# Shaping an antibody Fv against tail protein X

The target is tail protein X from Anaerotignum: MKVEILGYEDYITAEGDTFDILAFKYYTNEKLSSYIIQANLDYVDTLIFEQGISLSIPILNMTEVPESLPPWRKGETS

The starting Fv, numbered sequentially along each chain: VH: QVQLVQSGAEVKKPGASVKVSCKASGYDFNRLFIHWVRQAPGQGLEWIGKINAYNGDTHFNQKFEDRATLTVDRSTSTVYMELSSLRSEDTAVYYCAKSPATGFDYWGQGTTVTVSS VL: DIQMTQSPSSLSASVGDRVTITCRTSGNIGRALAWYQQKPGKAPKLLIYNANTLADAVPSRFSGSGSGTDYTLTISSLQPEDFATYYCQHKGRNSATFGGGTKVEIK

Co-folded model of the target and the binder:
């Protein structure tokens, strides 16, 4: 998977946020939480956020290594 | 609908301070960043800084760091920008704005600040 | 800090012309670039963010391209309402920088 940072979004945490929850919210992939962590190193030790913390969320361009699409998806047009 | 409404025009003398307000509506104020940008007559746009409207945390352009102050009053959904030790080159229109990903999608109407003796 | 250089500083064009405006950055910004339109006496209006994503309600004649240090705003067929000043902008984690602007004038 090739990942490119397009920019950053300002985000204010909600109570109970974690880096994994935010990676799932923004990227649909909690395994990408390291990109959010690297943008917010002051909080690297934070397990669960309280409300109101300022984070910078990287906007990612994710290029997957092509695999065969499911047959039903191959009929979709751009 | 997000709306940012700024206070009216100001005329100041060199050495004074100015305080401009920006009242936000139509968005959850506790999840809002407010940025400040100025534009001198006939010139381009210059970013001053930003504030987290929930907790008041700020970041500034280094040029303004020792003269600019950003504060928030959550009870009135209002952010304030104060610039001290004014000079004639601080004459500008001052805007507040909020951001999506990498840009500012909603802007206040601007506040003209004139610094003259 | 990232410096932003726009060119040209001004241009004259006719309705229907293709207009291209360039923004060059002092370092790689990962396509973290926005474009704004500003008319006299008005606040800037966001046109494009993330280098090539149109903001809401922006006509499709506006497009953005580029990566790394070289970015372009294109107006494919200039309309009367497009005569304005255009700014590029980079927003980092805790910073923002604007280009010097490009004034698009009627020929």
């Amino acid at each position: 998977m090739k990942v490119e940072i397009l920019g950053y979004e300002d985000y204010i945490t909600a109570e109970g946020d974690t880096f994994d929850i935010l990676a799932f919210k923004y990227y649909t992939n909690e395994k990408l939480s390291s990109y959010i962590i690297q943008a917010n190193l002051d909080y690297v030790d934070t397990l669960i956020f309280e409300q109101g913390i300022s984070l910078s969320i990287p906007i990612l361009n994710m290029t997957e290594v092509p695999e065969s699409l499911p047959p039903w998806r191959k009929g979709e047009t751009s | 609908q997000v709306q940012l409404v700024q206070s009216g025009a100001e005329v100041k003398k060199p050495g004074a301070s100015v305080k401009v307000s920006c009242k936000a509506s139509g968005y959850d104020f506790n999840r809002l960043f407010i940025h400040w940008v100025r534009q001198a007559p006939g010139q381009g746009l210059e970013w001053i800084g930003k504030i987290n409207a929930y907790n008041g945390d700020t970041h500034f352009n280094q040029k303004f760091e020792d003269r600019a102050t950003l504060t928030v009053d959550r009870s009135t959904s209002t952010v304030y920008m104060e610039l001290s030790s004014l000079r004639s080159e601080d004459t500008a229109v001052y805007y507040c704005a909020k951001s999506p990903a990498t840009g500012f999608d909603y802007w206040g109407q601007g506040t003209t600040v004139t610094v003259s003796s | 800090d990232i410096q932003m250089t726009q060119s040209p500083s001004s241009l004259s064009a006719s309705v229907g012309d293709r207009v291209t405006i360039t923004c060059r950055t002092s370092g790689n910004i990962g396509r973290a670039l926005a474009w704004y339109q500003q008319k006299p006496g008005k606040a800037p209006k966001l046109l494009i963010y993330n280098a090539n994503t149109l903001a809401d309600a922006v006509p499709s004649r506006f497009s953005g391209s580029g990566s790394g240090t070289d970015y372009t705003l294109t107006i494919s067929s200039l309309q009367p309402e497009d005569f304005a000043t255009y700014y590029c902008q980079h927003k980092g984690r805790n910073s923002a920088t604007f280009g010097g602007g490009t004034k698009v004038e009627i020929k």

Nothing here was tested in the lab, so all structures and effects on binding are computed predictions.

## CDR-H2 and its neighbors

Problem: The first trial is VH N52->V/S99->Y. In CDR-H2, N52 packs against target I12 and hydrogen-bonds to target S54 and the G52 backbone. In CDR-H3, S99 hydrogen-bonds to target D10. How do more hydrophobic replacements fare?

Solution: The variant is inferior to the start by the score. It cannot be placed reliably, so its contacts are unknown. Valine's inability to replace the amide's hydrogen bonds may contribute.

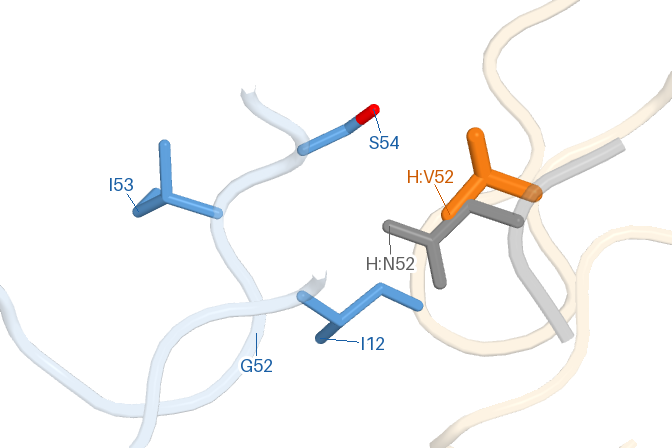
VH N52->V near target I12, G52 and S54, with the old side chain gray, the new one orange and target residues blue. Only one of the repeated predictions is pictured each time, with dashes for its possible hydrogen bonds; a bond that most other predictions lack is treated as absent in the text.

Problem: VH N52->K lengthens that same polar contact, while VL I29->F enlarges a CDR-L1 residue that grazes target L6. What happens?

Solution: By the score this pair is inferior, again with an uncertain pose. Both N52 results suggest that a short amide suits the spot, though neither isolates it.

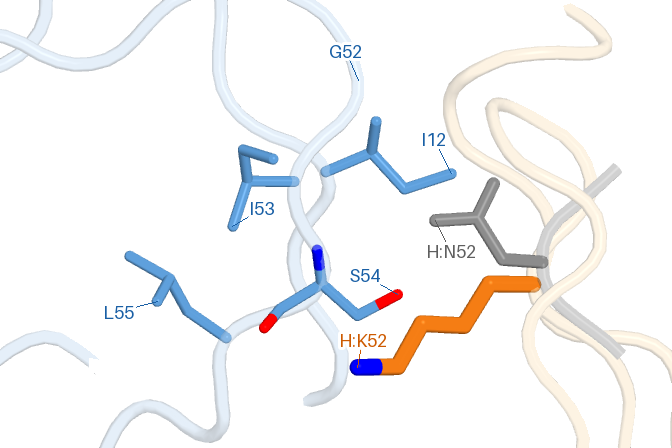
VH N52->K near target I12, G52 and S54, with the variant laid onto the earlier pose.

Problem: VH N30, in CDR-H1, only brushes target I12, while VH Y54, in CDR-H2, rests on target I12, Q51 and G52. What does VH N30->I/Y54->L do?

Solution: It is inferior by the score, and the start remains the running best. No dependable pose emerges. Leucine may cover this surface less well than a flat ring.

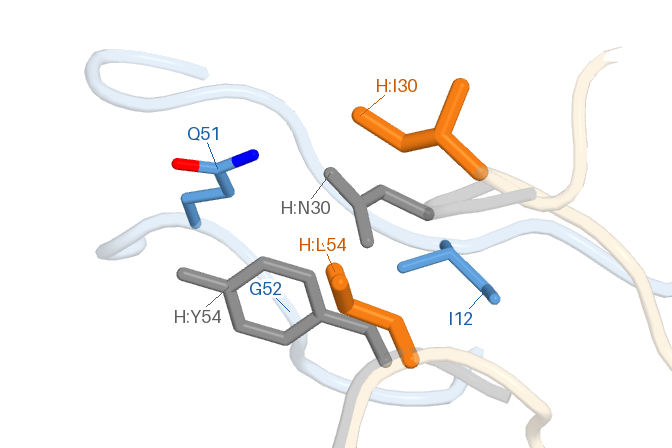
VH N30->I/Y54->L with target I12, Q51 and G52.

Problem: Neither VH A53 in CDR-H2 nor VH F104 in CDR-H3 touches the target steadily. Does VH A53->P/F104->M matter?

Solution: The pair is superior by the score and becomes the running best. P53 grazes target I12, and M104 stays out of contact. VL R31 gains a backbone hydrogen bond with target L6, while VH F33 loses target Y11 and VH S99 its bond to target D10. Proline may steady the loop, but the contacts do not explain the gain.

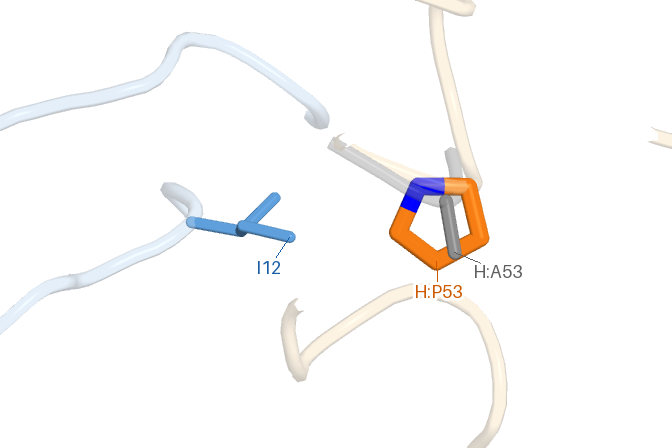
VH A53->P beside target I12.

## Around target L6 and S54

Problem: VH K50, in CDR-H2, forms a salt bridge with target D10. VL R31, in CDR-L1, packs on target L6 and bonds to its backbone. How does VH K50->Y/VL R31->M fare?

Solution: The score finds it far inferior, and its pose is unresolved. Losing a positive partner for the aspartate is a plausible cause, although the arginine goes too.

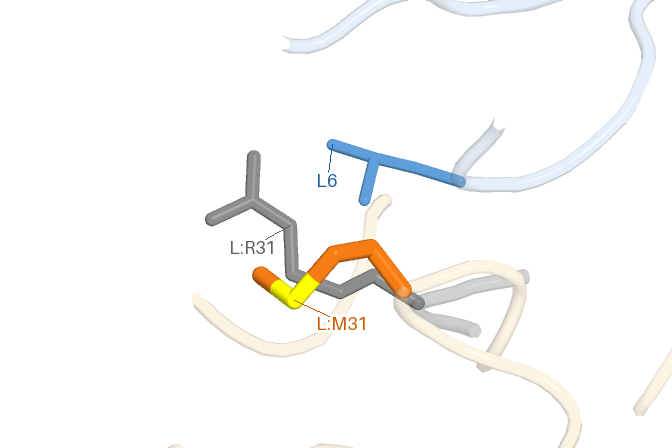
VL R31->M near target L6, with the variant laid onto the earlier pose.

Problem: VH D57, in CDR-H2, lightly touches target S54, as VL G30, in CDR-L1, does target L6. What comes of extending both with VH D57->E/VL G30->N?

Solution: The result is inferior by the score. E57 hydrogen-bonds to target S54 and N30 packs on target L6, but VL R31 and A32 both lose their backbone bonds to L6. The loop may need glycine's flexibility to make them.

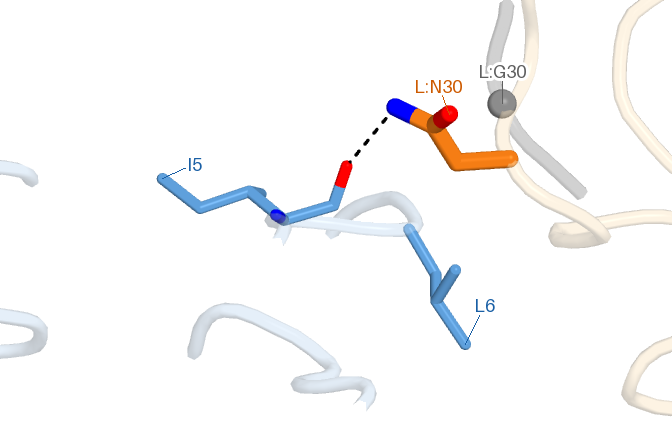
VL G30->N beside target I5 and L6.

Problem: VH L32, in CDR-H1, grazes target I12, and VH Y54 now lies on target Q51 and G52. What is the effect of VH L32->V/Y54->F?

Solution: The score is essentially unchanged, so the running best stays. Both replacements keep the old contacts, suggesting that the ring at VH 54 matters more than its hydroxyl.

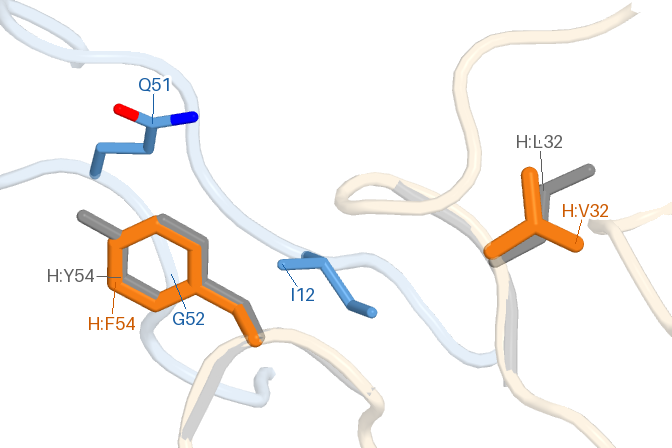
VH L32->V/Y54->F with target I12, Q51 and G52.

Problem: VH F33, in CDR-H1, spans target D10, I12 and S54. VH N55, in CDR-H2, hydrogen-bonds to the target G52 backbone. How does VH F33->I/N55->H compare?

Solution: It comes out inferior by the score. H55 keeps the bond and adds packing on target G52 and I53, but I33 misses target S54, and VL R31 releases target L6. Isoleucine may be too short to span the patch.

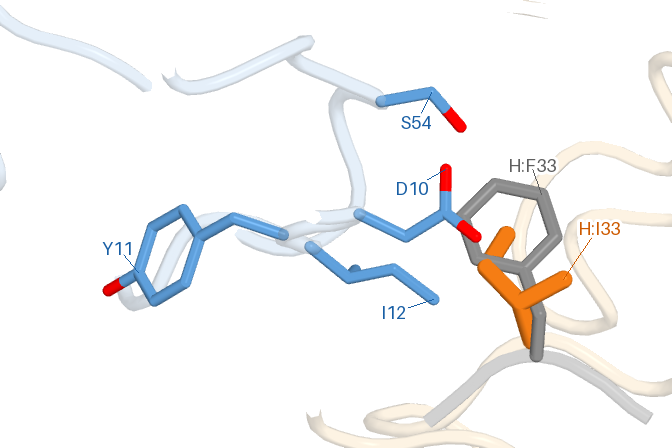
VH F33->I with target D10, Y11, I12 and S54.

## Along target Y8, E9 and D10

Problem: VH L32 brushes target I12, and VH A101, in CDR-H3, brushes target E9. What follows from VH L32->I/A101->G?

Solution: This variant is superior by the score and takes over as the running best. I32 still grazes target I12, G101 grazes target D10, and VH T102 now packs on target E9. Glycine perhaps lets CDR-H3 settle closer, though either substitution could be responsible.

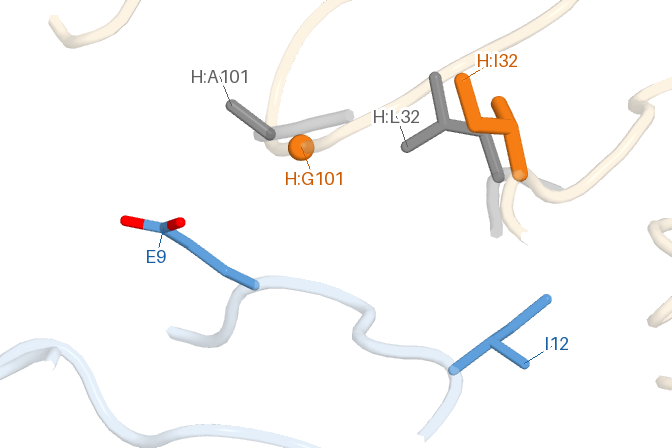
VH L32->I/A101->G with target E9 and I12.

Problem: VH T102 packs on target E9, while VL N50, in CDR-L2, has no steady partner. What does VH T102->P/VL N50->Y bring?

Solution: By the score it is far superior, and both substitutions join the running best. P102 retains the packing, and Y50 both packs on and hydrogen-bonds to target E9. VH D57 gains a bond to target S54, and VL A32 packs on target L6 and I59. Tyrosine probably suits glutamate by covering its carbon chain while bonding to its tip; proline may also stiffen CDR-H3.

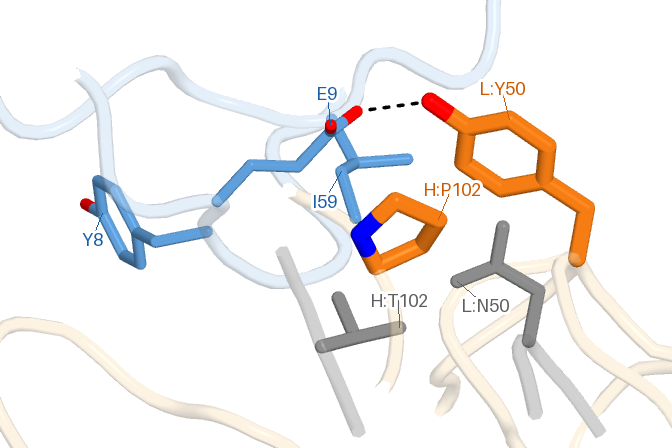
VH T102->P/VL N50->Y with target Y8, E9 and I59.

Problem: In CDR-L3, VL K91 makes a salt bridge with target D10 and a backbone bond with target Y8, which VL G92 grazes. How do the aromatics of VL K91->Y/G92->F fare?

Solution: They are far inferior by the score. Both merely brush target Y8, and bonds from VH H35, VH D57 and VL N28 to target D10, S54 and E4, respectively, disappear. The lost salt bridge and added bulk are both likely costs.

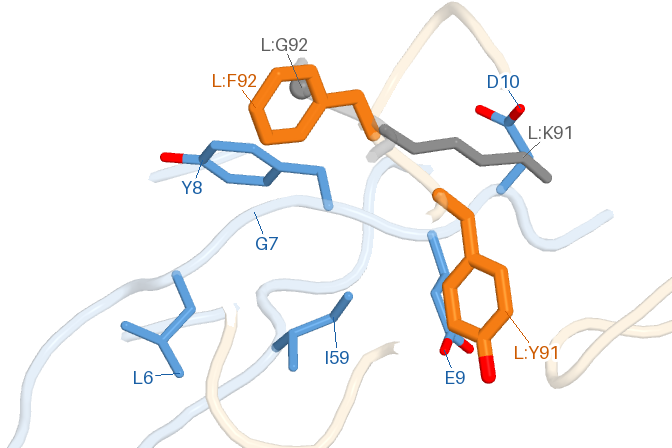
VL K91->Y/G92->F with target Y8, E9 and D10.

## CDR-L1, CDR-H1 and CDR-L2

Problem: VL I29 grazes target L6, and VL A32 sits against target L6 and I59. What happens with the longer side chains of VL I29->M/A32->K?

Solution: The score rates the variant far inferior. M29 still only grazes target L6. K32 packs on target Y8 and I59 and bonds to the Y8 backbone, but VH F33, H35 and K50 each lose a contact. A long residue here may nudge the target away from VH.

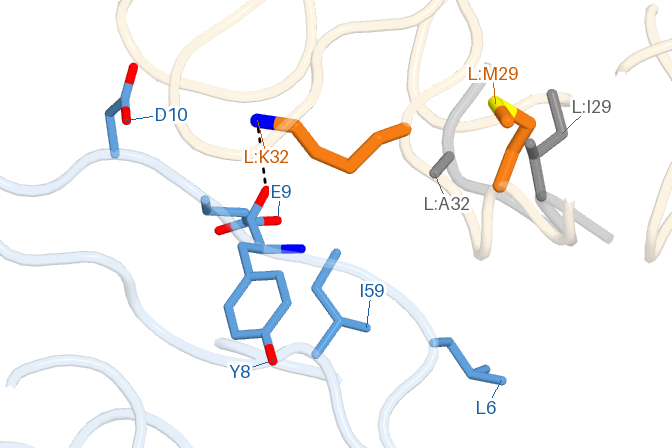
VL I29->M/A32->K near target L6, Y8 and I59, with the old binder laid onto the new pose.

Problem: VH I32 lightly touches target I12, next to VH F33 on target D10, I12 and S54. What does trimming them with VH I32->T/F33->A do?

Solution: The trimmed design is far inferior by the score. T32 still brushes target I12, but A33 reaches only target D10. Despite some new contacts elsewhere, VH N55 and D57 lose their hydrogen bonds. Removing the ring probably leaves a gap.

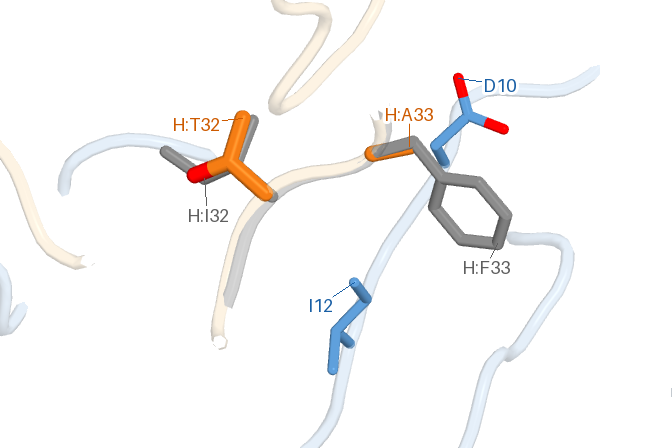
VH I32->T/F33->A near target D10 and I12, with the old binder laid onto the new pose.

Problem: VH N55 bonds to the target G52 backbone, and VL Y50 packs on and bonds to target E9. How does VH N55->F/VL Y50->R compare?

Solution: It falls far short, clearly inferior by the score. R50 forms a salt bridge with target E9, and F55 packs on target G52 and I53 without a hydrogen bond. VH F33, H35 and K50 lose contacts. The new charge pair apparently cannot offset these losses.

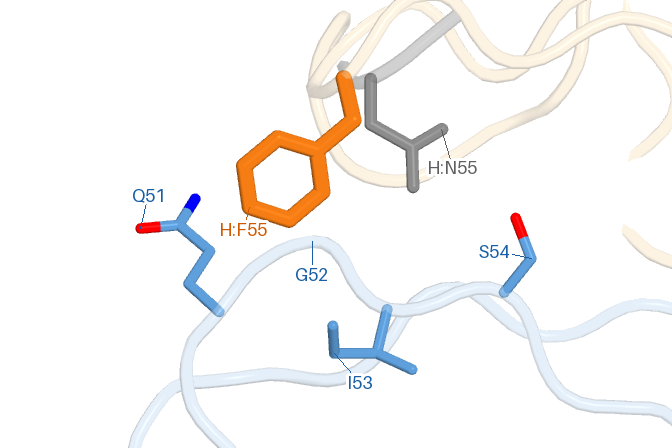
VH N55->F with target Q51, G52, I53 and S54.

Problem: VH R31, in CDR-H1, hydrogen-bonds to target Y11 and the I12 backbone and packs on target A14. What if it changes while the tyrosine on target E9 reverts, in VH R31->L/VL Y50->N?

Solution: By the score, the result is far inferior. L31 just grazes target I12, and N50 just grazes target L6. Both side chains seem too short for the old contacts, and leucine has no hydrogen-bond donor in its side chain.

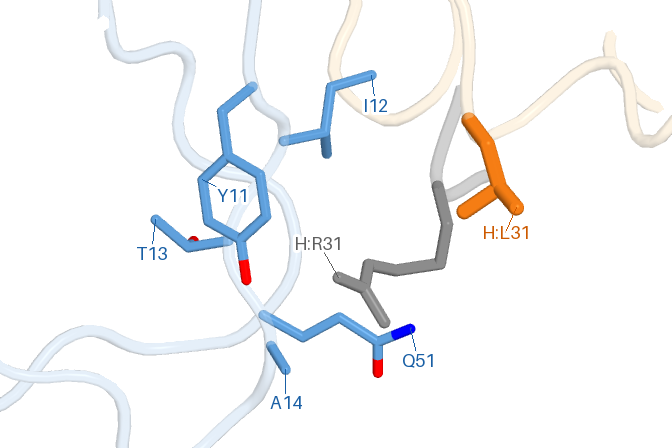
VH R31->L with target Y11, I12 and A14.

## CDR-H3 and the surrounding packing

Problem: VH S99 now barely reaches target D10. What does a positive charge, VH S99->R, do beside this acidic stretch?

Solution: This single substitution is inferior by the score. R99 only brushes target E9, forming no salt bridge. The pose shifts, VL contacts around target L6 rearrange, and VL N28 loses its bond to target E4. The site may lack room for a large residue, consistent with the earlier tyrosine.

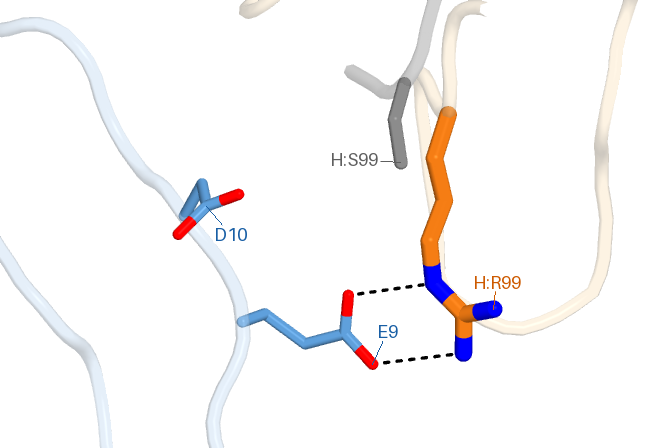
VH S99->R near target E9 and D10.

Problem: VH F33 covers target D10, I12 and S54, and VL A32 meets target L6 and I59. How does leucine serve at both, in VH F33->L/VL A32->L?

Solution: The pair proves far inferior by the score. L33 misses target S54, like the other F33 replacements, and L32 trades target L6 for G7. VH H35 and D57 lose hydrogen bonds. Leucine seems too small at the VH site and too large at the VL site.

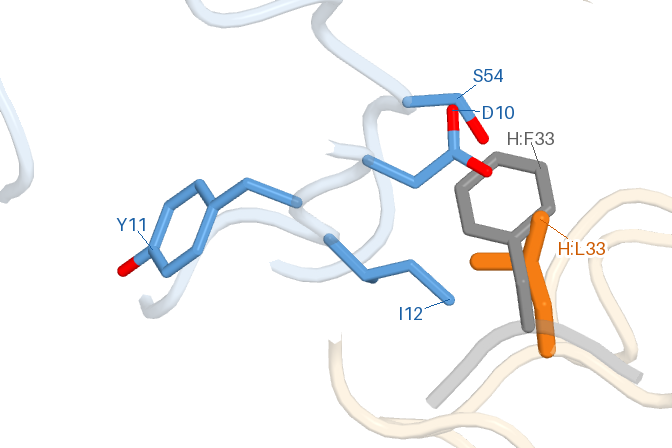
VH F33->L with target D10, Y11, I12 and S54.

Problem: VH P100, in CDR-H3, only grazes target D10. What does VH P100->Y change?

Solution: It is superior by the score and becomes the running best. Y100 has no steady target contact. VL N28 gains packing on target L6, while VL A32 loses it and VH H35 loses its bond to target D10. These contacts leave the gain unexplained; a change in loop shape is one possibility.

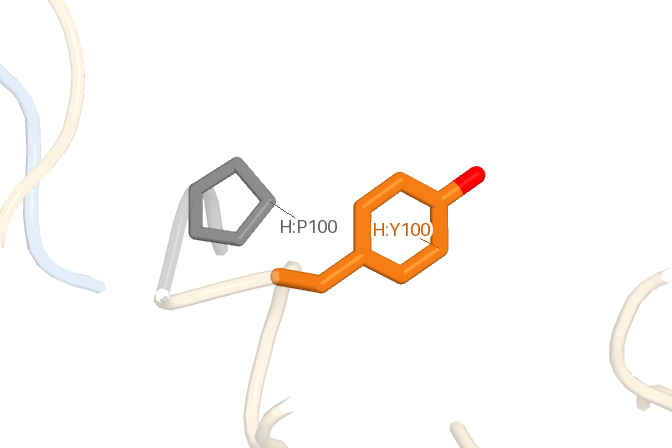
VH P100->Y, with no target residue close enough to be drawn.

## The interface as a whole

The best design overall carries VH L32->I/A53->P/P100->Y/A101->G/T102->P/F104->M and VL N50->Y. It is far superior to the start by the score, with a confidently predicted interface.

Its sequence: VH: QVQLVQSGAEVKKPGASVKVSCKASGYDFNRIFIHWVRQAPGQGLEWIGKINPYNGDTHFNQKFEDRATLTVDRSTSTVYMELSSLRSEDTAVYYCAKSYGPGMDYWGQGTTVTVSS VL: DIQMTQSPSSLSASVGDRVTITCRTSGNIGRALAWYQQKPGKAPKLLIYYANTLADAVPSRFSGSGSGTDYTLTISSLQPEDFATYYCQHKGRNSATFGGGTKVEIK

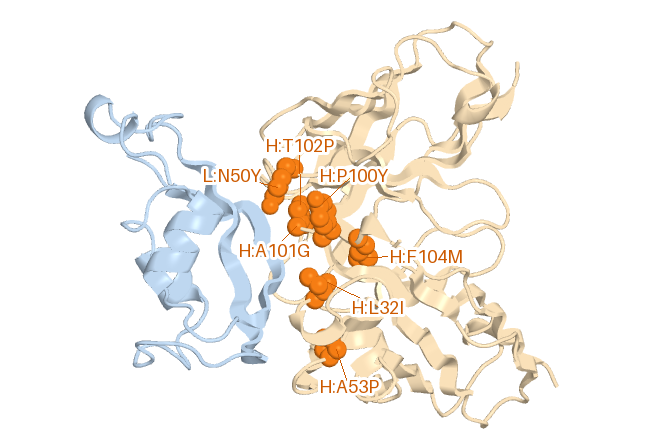
The final complex, with the target pale blue, the binder pale orange and side chains that differ from the start as orange spheres.

Most substitutions came in pairs, so individual preferences are inferences. The predictions favor lysines at VH 50 and VL 91 for target D10, tyrosine at VL 50 for target E9, and phenylalanine at VH 33 across target D10, I12 and S54. Around target Q51, G52 and S54, they favor short hydrogen-bonding residues at VH 52, 55 and 57, with an aromatic ring at VH 54.

Arginines hold further contacts, VH R31 with target Y11, I12 and A14, and VL R93 with target Y8, A39 and S56. VL N28 and H90 bond to target E4 and the L6 backbone, respectively, though these two and R93 were never varied.

The predictions disfavor removing either lysine, shrinking VH F33, or enlarging VH S99, VL G30 or VL A32. Gains in predicted binding come from keeping the main contacts intact while changing loop residues that touch the target lightly or sit beside E9.